Target, PRTRC system protein C from Halieaceae: MAKQLQRVFVAGRLRIEDEHPRLDAEAAWKRMSSRYPHLRRAIVHDGTVRGGVLEIPLETPPAKTNG

Starting antibody Fv, numbered sequentially along each chain: VH: QVQLQQSGAELVKPGASVKISCKASGYTSTASYINWVKQRPGKGLEWIGQIFLLDGSTNYNGKFKGKATLTADKSSSTAYMQFSSLTSEDSAVYFCARQNPSSIYVFTYWGQGTTLTVSS VL: DIQMTQTTSSLSASLGDRVSISCRASQDIKKNLNWYQQKPDGTVKLLIHYADILRSGVPSRFSGSGFGTDYSLTITNLEQEDIATYFCQQYESDSYTFGAGTKLEIK

Predicted starting complex, target first:
Amino acid sequence: MAKQLQRVFVAGRLRIEDEHPRLDAEAAWKRMSSRYPHLRRAIVHDGTVRGGVLEIPLETPPAKTNG
Amino acid sequence: QVQLQQSGAELVKPGASVKISCKASGYTSTASYINWVKQRPGKGLEWIGQIFLLDGSTNYNGKFKGKATLTADKSSSTAYMQFSSLTSEDSAVYFCARQNPSSIYVFTYWGQGTTLTVSS
Amino acid sequence: DIQMTQTTSSLSASLGDRVSISCRASQDIKKNLNWYQQKPDGTVKLLIHYADILRSGVPSRFSGSGFGTDYSLTITNLEQEDIATYFCQQYESDSYTFGAGTKLEIK
Repeated sequence: MAKQLQRVFVAGRLRIEDEHPRLDAEAAWKRMSSRYPHLRRAIVHDGTVRGGVLEIPLETPPAKTNG
Repeated sequence: QVQLQQSGAELVKPGASVKISCKASGYTSTASYINWVKQRPGKGLEWIGQIFLLDGSTNYNGKFKGKATLTADKSSSTAYMQFSSLTSEDSAVYFCARQNPSSIYVFTYWGQGTTLTVSS
Repeated sequence: DIQMTQTTSSLSASLGDRVSISCRASQDIKKNLNWYQQKPDGTVKLLIHYADILRSGVPSRFSGSGFGTDYSLTITNLEQEDIATYFCQQYESDSYTFGAGTKLEIK
């Protein structure tokens, strides 16, 4: 009954179409992340609907700092 | 972190109507579904229906069409379920559960449940 | 509707045991199955989605398996906190259905 929107992972200018629509987005990204090493540890946020597409932000964790 | 807070227990007479609320907090998207689930003592769980918070569209289990009405107020992130013509068969615990936009096939967050008692 | 059958309504086991809870669908659900835990206080949590994918934060002693019509939830090294009722739920069809639940007790 619920209709899944097309999911797209977004990191800056990079847009990556989802390949695992039956998984939650965190699990889907985990399976895809081997092809995007710089986003491997990315935080998968809730998506925002834009133009009928669910855009899911990927946030790189902050760099470790000594203050 | 998403939290779902349901309205309190209800004790009502047969034939009455009741409205149960489910307020979501701690999330940033209205592109999510709130589902309603019935649990009777010693029974399993029954899906009642769902409402899409962004546009208010609904899907119902056919067994509950005409019995339950789902509405939402997206400005307060609150979903409502109203029952009409209550009978003793409607006595149950009712849960709301959220499907995240990113996880549309799972009920990731559940409310605490609302006990409804229909008693003559 | 797709019927979900959990033939065992209650199960008693000892701390440290390994238990499996069965769930059978009336037709092929293509691994579109979730497992939920309901604690005695009534709180419900998602454990597993898509038959075998553990939700982040769920202990690794929980696991799921199955395909087609036959699915199971396995809990190893049982702990006191595992006292709960466990429900399977299919999402293959447009109308979600749940099993009747299996209540786990620690003796």

All structures and outcomes below were computed by a predictive model, and none was confirmed by experiment.

## Round 1

H:S102T added a methyl group to a serine in CDR-H3 (H: and L: mark the heavy and light chains; target residues have no prefix). The serine had no contacts to assign, since the starting design could not be placed reliably on the target.

The variant was a better predicted binder and became the reference. The backbone of H:T102 hydrogen-bonded to R7 and to the backbone of A25, and the residue rested against A25, D46 and I56. Threonine keeps the hydroxyl but is branched, so it may have filled the site better or steadied the loop.

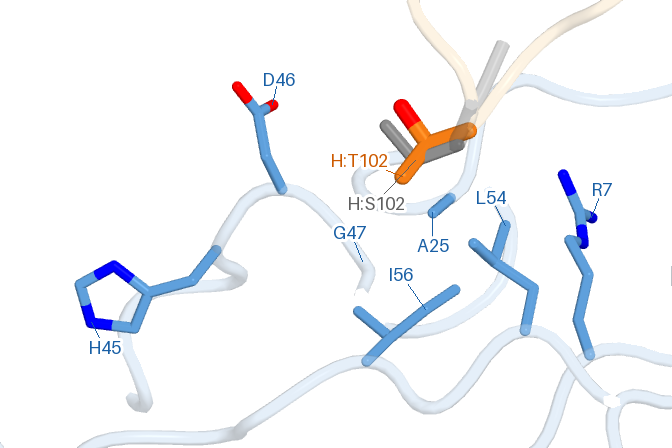
H:S102T near R7, A25, D46 and I56, with the old side chain in gray, the new one in orange and target residues in blue. The close-ups each come from a single predicted structure, whose polar contacts are dashed; the description keeps to bonds found in a majority of the models.

## Round 2

L:Y91E and L:E92L changed neighboring residues in CDR-L3. L:Y91 had hydrogen-bonded to R22 through both its backbone and its side chain, while L:E92 only grazed that arginine.

Computed binding went down sharply, and the model no longer settled on a complex. A glutamate might seem a natural partner for arginine, but it could not reproduce the tyrosine's ring or reach. That is a plausible cause, although the two mutations were not separated.

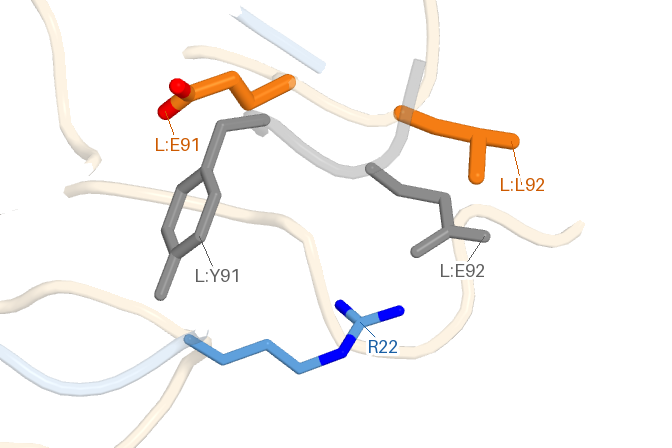
L:Y91E and L:E92L beside R22.

## Round 3

L:Y96N replaced a CDR-L3 tyrosine that lightly touched A2.

The variant ranked worse, and its placement became uncertain. So faint a contact hardly explains this. The end of CDR-L3 usually lies against the heavy chain, so the ring may have supported the shape of the binding site.

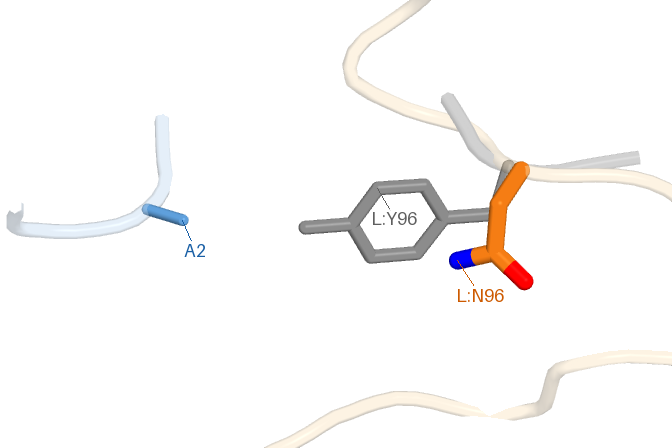
L:Y96N beside A2.

## Round 4

H:P101V, H:I104D and H:Y105L were made together in CDR-H3. The proline had rested on L54, the isoleucine on Q4 and the tyrosine on R22.

The combination was predicted to be severely damaging and left no dependable binding mode. It removed a backbone constraint, introduced a charge and took away an aromatic ring, any of which could have unsettled the loop.

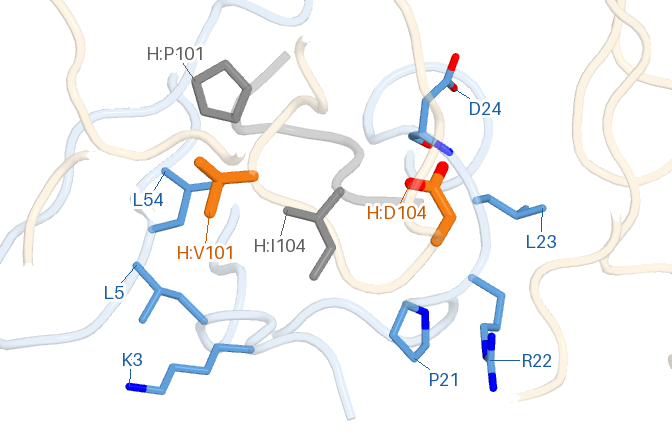
H:I104D and H:P101V laid onto the earlier design's pose, with L5, R22, D24 and L54 among the target residues.

## Round 5

H:A31V in CDR-H1 and H:F52L in CDR-H2 were combined with the reversion H:T102S. H:A31 had brushed L5 and V49, H:F52 had lain against K3, and H:T102 had bonded to R7 and A25.

This was a poorer predicted binder, with no well-defined position on the target. Undoing round 1 could have been enough to cause that, so little could be learned about the other two mutations.

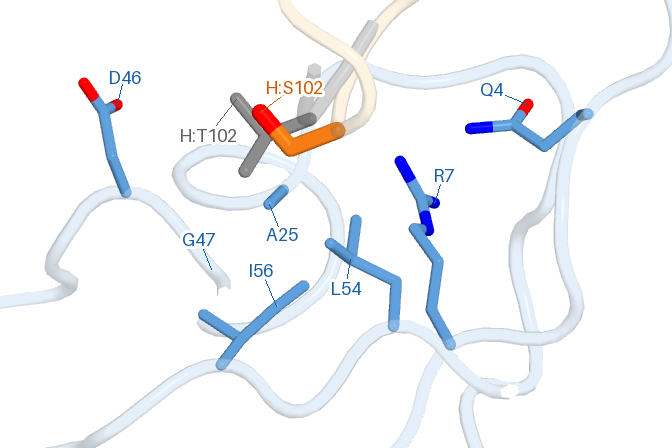
H:T102S among R7, A25, D46 and I56.

## Round 6

H:I104G removed the CDR-H3 side chain that contacted Q4, and H:Y105F removed the hydroxyl from the ring lying on R22.

Computed binding went up by a large margin, and the pair entered the reference. H:G104 sat in light contact with R7, P21, L23 and D24, while H:F105 covered both Q4 and R22. The target's N-terminus also changed partners. H:Y33 lost A2 and K3, and H:F52 lost K3, while H:W47 and H:Q50 met A2 and H:Q50 hydrogen-bonded to the K3 backbone. Glycine may have let the loop fit more closely and left Q4 to the ring, but neither mutation was tried alone.

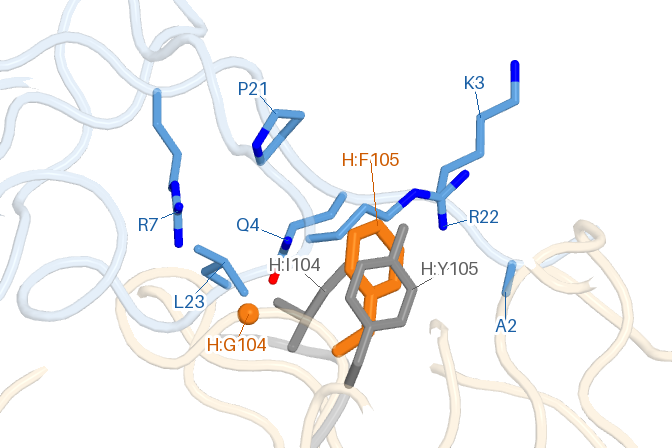
H:Y105F and H:I104G near Q4, R7, P21, R22 and L23.

## Round 7

H:F105I put a branched aliphatic side chain in place of the ring that contacted Q4 and R22.

The variant ranked far worse. H:I105 still reached both residues, but H:N100 lost its hydrogen bond to D46, and new contacts with M1, K3 and V49 elsewhere did not compensate. A flat ring probably suits arginine and glutamine side chains better than isoleucine does, and it may also have helped position the loop.

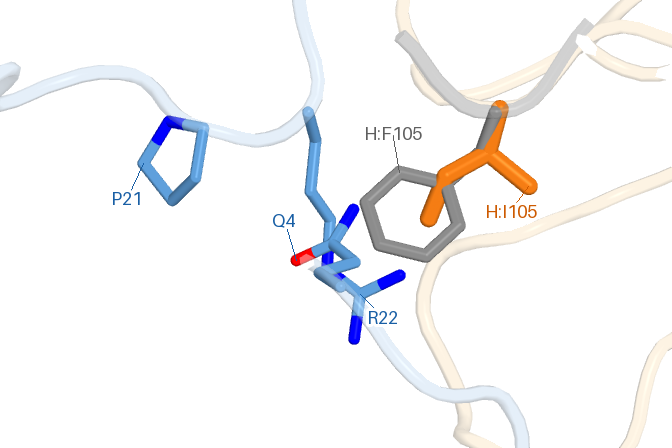
H:F105I near Q4, P21 and R22.

## Round 8

H:A31T, H:S103N and L:D94Y were introduced together. H:A31 had grazed V49 and L54, and H:S103 had grazed R7, L23 and D24. L:D94, in CDR-L3, had rested on M1 and formed a backbone-to-backbone hydrogen bond with A2.

The set was predicted to be advantageous, and all three were carried forward. L:Y94 kept the backbone bond, lay across M1, A2, Q4 and R22, and hydrogen-bonded to Q4 and R22. H:T31 and H:N103 still made only light contacts, now extending to G47 and T48 for the former and A25 for the latter. The tyrosine, with its broad ring and polar tip, looked the likeliest contributor, though it was not isolated.

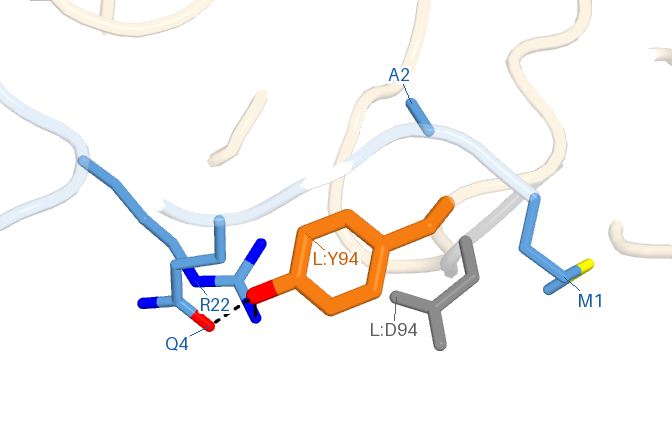
L:D94Y with M1, A2, Q4 and R22.

## Round 9

The mutations were H:T30R in CDR-H1, H:D55N in CDR-H2 and L:E92Q in CDR-L3. The two heavy-chain residues had no lasting contact with the target, and L:E92 bonded to R22 through its backbone.

The variant ranked about level with the reference and was not adopted. L:Q92 kept the backbone bond, and H:R30 and H:N55 did not engage the target. H:W47 and H:Q50 lost their contacts with A2 and K3 at no evident net cost.

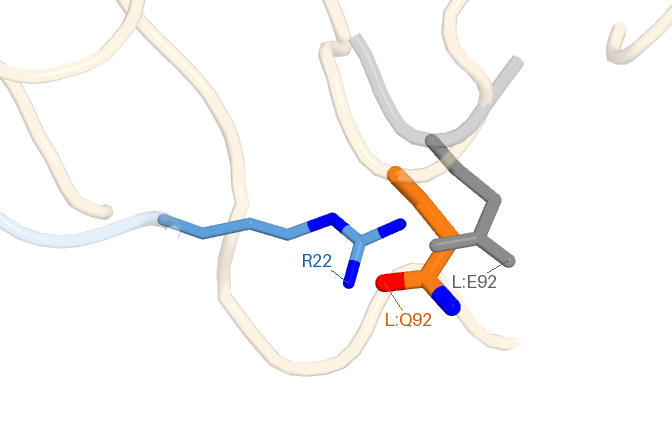
L:E92Q beside R22.

## Round 10

H:T30R was tried alone, at a position that had made no consistent target contact.

It was predicted to be tolerated, and the reference stood. The arginine found no partner either, which probably explains the lack of effect. Elsewhere, L:H49 lost contact with D24, and L:K31 was no longer close to the like-charged R31.

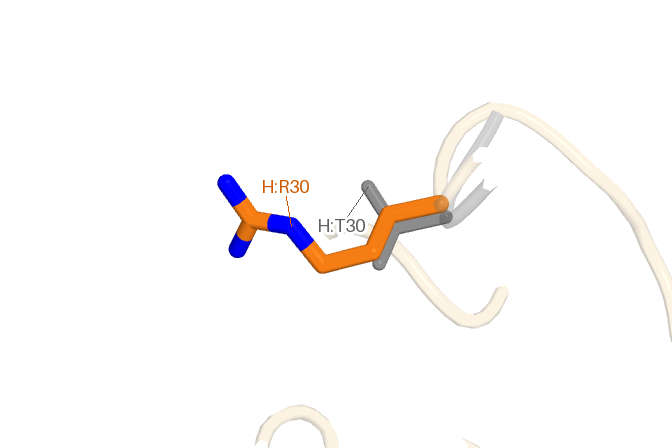
H:T30R, with no target residue close enough to be drawn.

## Round 11

H:Y33E and L:Y94A removed two tyrosines. H:Y33, in CDR-H1, had lain against K3, and L:Y94 had spanned M1, A2, Q4 and R22.

The result was a much poorer predicted binder. H:E33 formed no stable pairing with K3 despite the opposite charge, and L:A94 retained only M1. H:W47 and H:Q50 lost A2, and H:F52 lost V49, while a few contacts appeared elsewhere. Losing aromatic surface around the target's N-terminus was the likely cause, with each tyrosine's share unknown.

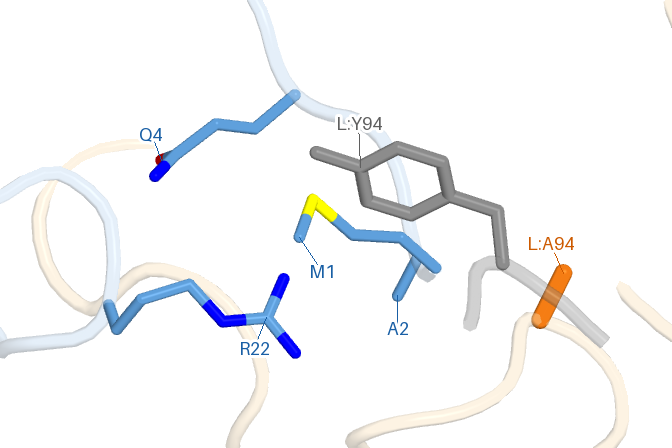
L:Y94A with M1, A2, Q4 and R22.

## Round 12

H:D55N alone neutralized a CDR-H2 aspartate that had no steady partner on the target.

Computed binding was essentially unchanged, and the mutation was not kept. The asparagine also stayed clear of the target, so the charge here appeared unimportant. H:N59 picked up a contact with K3.

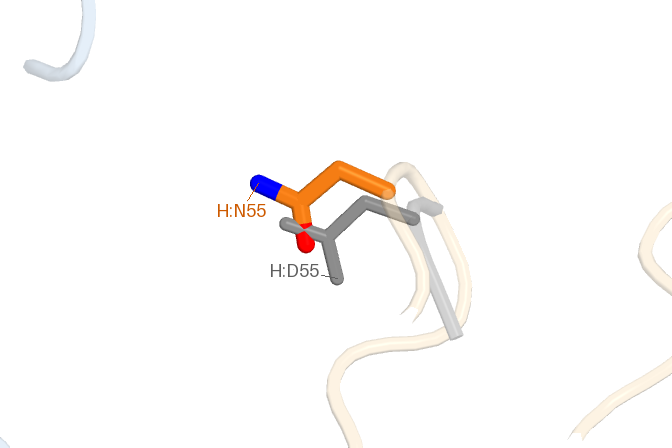
H:D55N, with no target residue near enough to appear.

## Round 13

L:E92Q alone removed the charge from the residue whose backbone bonded to R22.

The variant ranked neither better nor worse, leaving the reference in place. Glutamine made the same backbone bond, which suggested that the nearby arginine had gained little from the glutamate's charge.

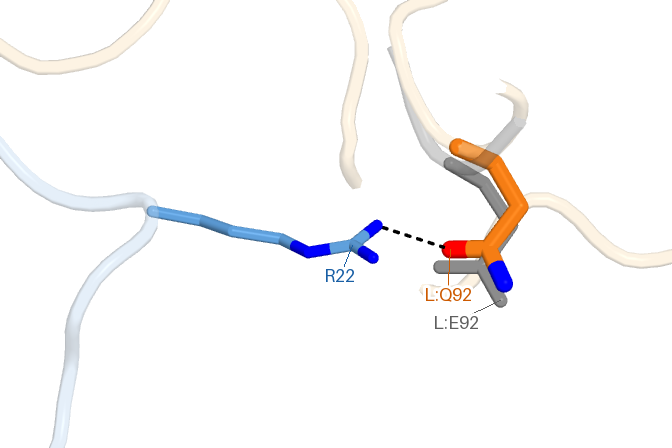
L:E92Q next to R22.

## Round 14

H:T102S was now made on its own. In this reference, the threonine bonded to R7 and A25 through its backbone and also hydrogen-bonded to D46 and the backbone of G47.

The mutation was predicted to be strongly damaging. Serine kept all these bonds, so the contacts did not explain the drop. Together with round 1, the result pointed to the methyl group, which may fill a small space or hold the hydroxyl and loop in a favorable conformation.

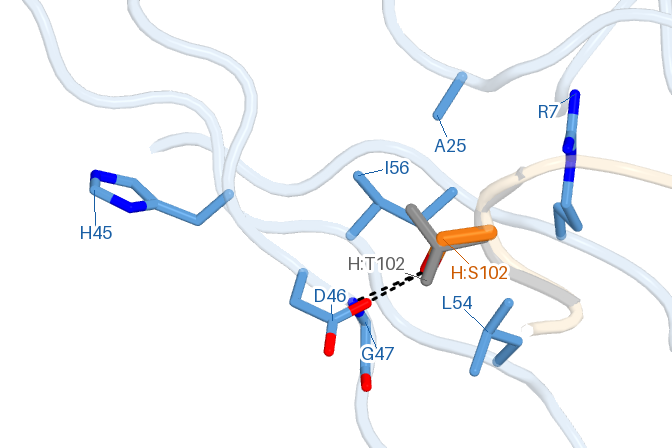
H:T102S among R7, A25, D46 and G47.

## Round 15

L:K31D reversed the charge of a CDR-L1 lysine that sat close to the positive R31 of the target.

Computed binding stayed about the same, and the lysine was retained. The aspartate removed the like-charge pairing but made no lasting contact of its own. Any repulsion had probably been weak, since the lysine had also moved away from R31 in several other variants.

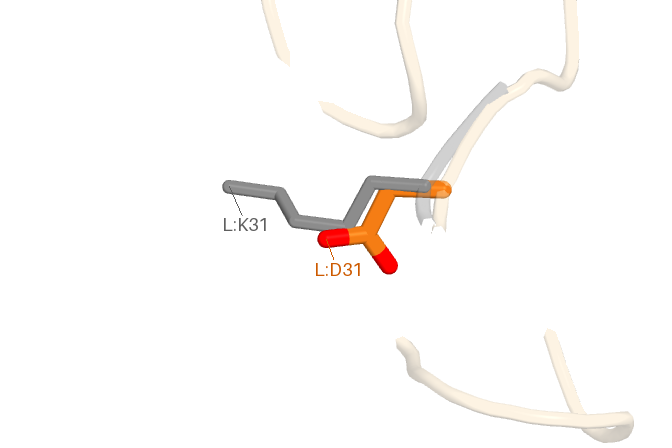
L:K31D, with no target residue within drawing range.

## Round 16

H:L53P in CDR-H2 and L:R55Q in CDR-L2 were combined with L:E92Q. Neither H:L53 nor L:R55 had regularly touched the target, while L:E92 made its backbone bond to R22.

The variant ranked far worse and could not be placed reliably. Since L:E92Q had been tolerated alone, suspicion fell on the other two. Proline may have distorted CDR-H2, where H:F52 and H:L54 both contacted V49, but an effect of L:R55Q could not be excluded.

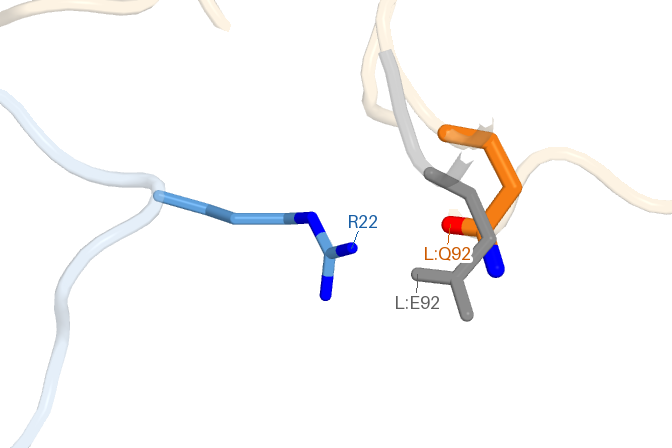
L:E92Q shown with R22.

## The best design and what the target favors

The best design came from round 8 and carried H:A31T, H:S102T, H:S103N, H:I104G, H:Y105F and L:D94Y. It was a far better predicted binder than the start, with a confidently modelled interface.

Its sequence: VH: QVQLQQSGAELVKPGASVKISCKASGYTSTTSYINWVKQRPGKGLEWIGQIFLLDGSTNYNGKFKGKATLTADKSSSTAYMQFSSLTSEDSAVYFCARQNPTNGFVFTYWGQGTTLTVSS VL: DIQMTQTTSSLSASLGDRVSISCRASQDIKKNLNWYQQKPDGTVKLLIHYADILRSGVPSRFSGSGFGTDYSLTITNLEQEDIATYFCQQYESYSYTFGAGTKLEIK

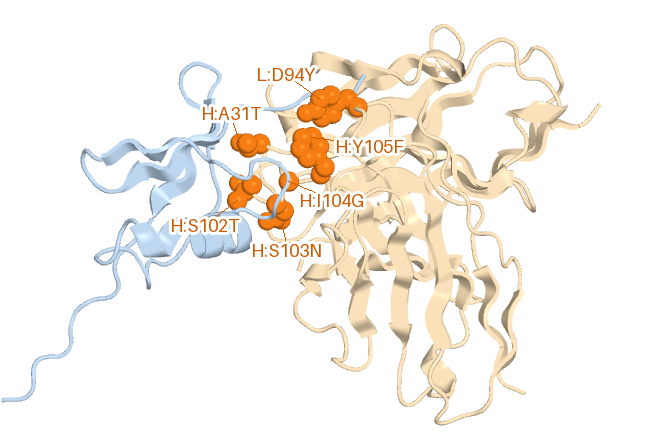
The whole final complex, with the target in pale blue, the binder in pale orange and side chains that differ from the start as orange spheres.

The predictions favored a CDR-H3 anchored at R7, A25, D46 and G47. Threonine at H:102 was clearly preferred to serine, flanked by H:P101 against L5 and L54 and by H:N100 bonded to D46. H:105 needed an aromatic ring over Q4 and R22, and phenylalanine there did best together with glycine at H:104.

Around R22 and the target's N-terminus, the predictions favored tyrosines at L:91, L:94, L:96 and H:33, although only L:Y96 was replaced on its own. H:30, H:55, L:31 and L:92 tolerated the charge changes tried but gained nothing from them.

The changes to avoid were replacing these rings with aliphatic, small or acidic side chains, even next to a lysine or arginine, and trimming H:T102. Proline at H:53 also remained suspect. Against this target, the predictions rewarded side-chain shape and hydrogen bonding more than charge matching.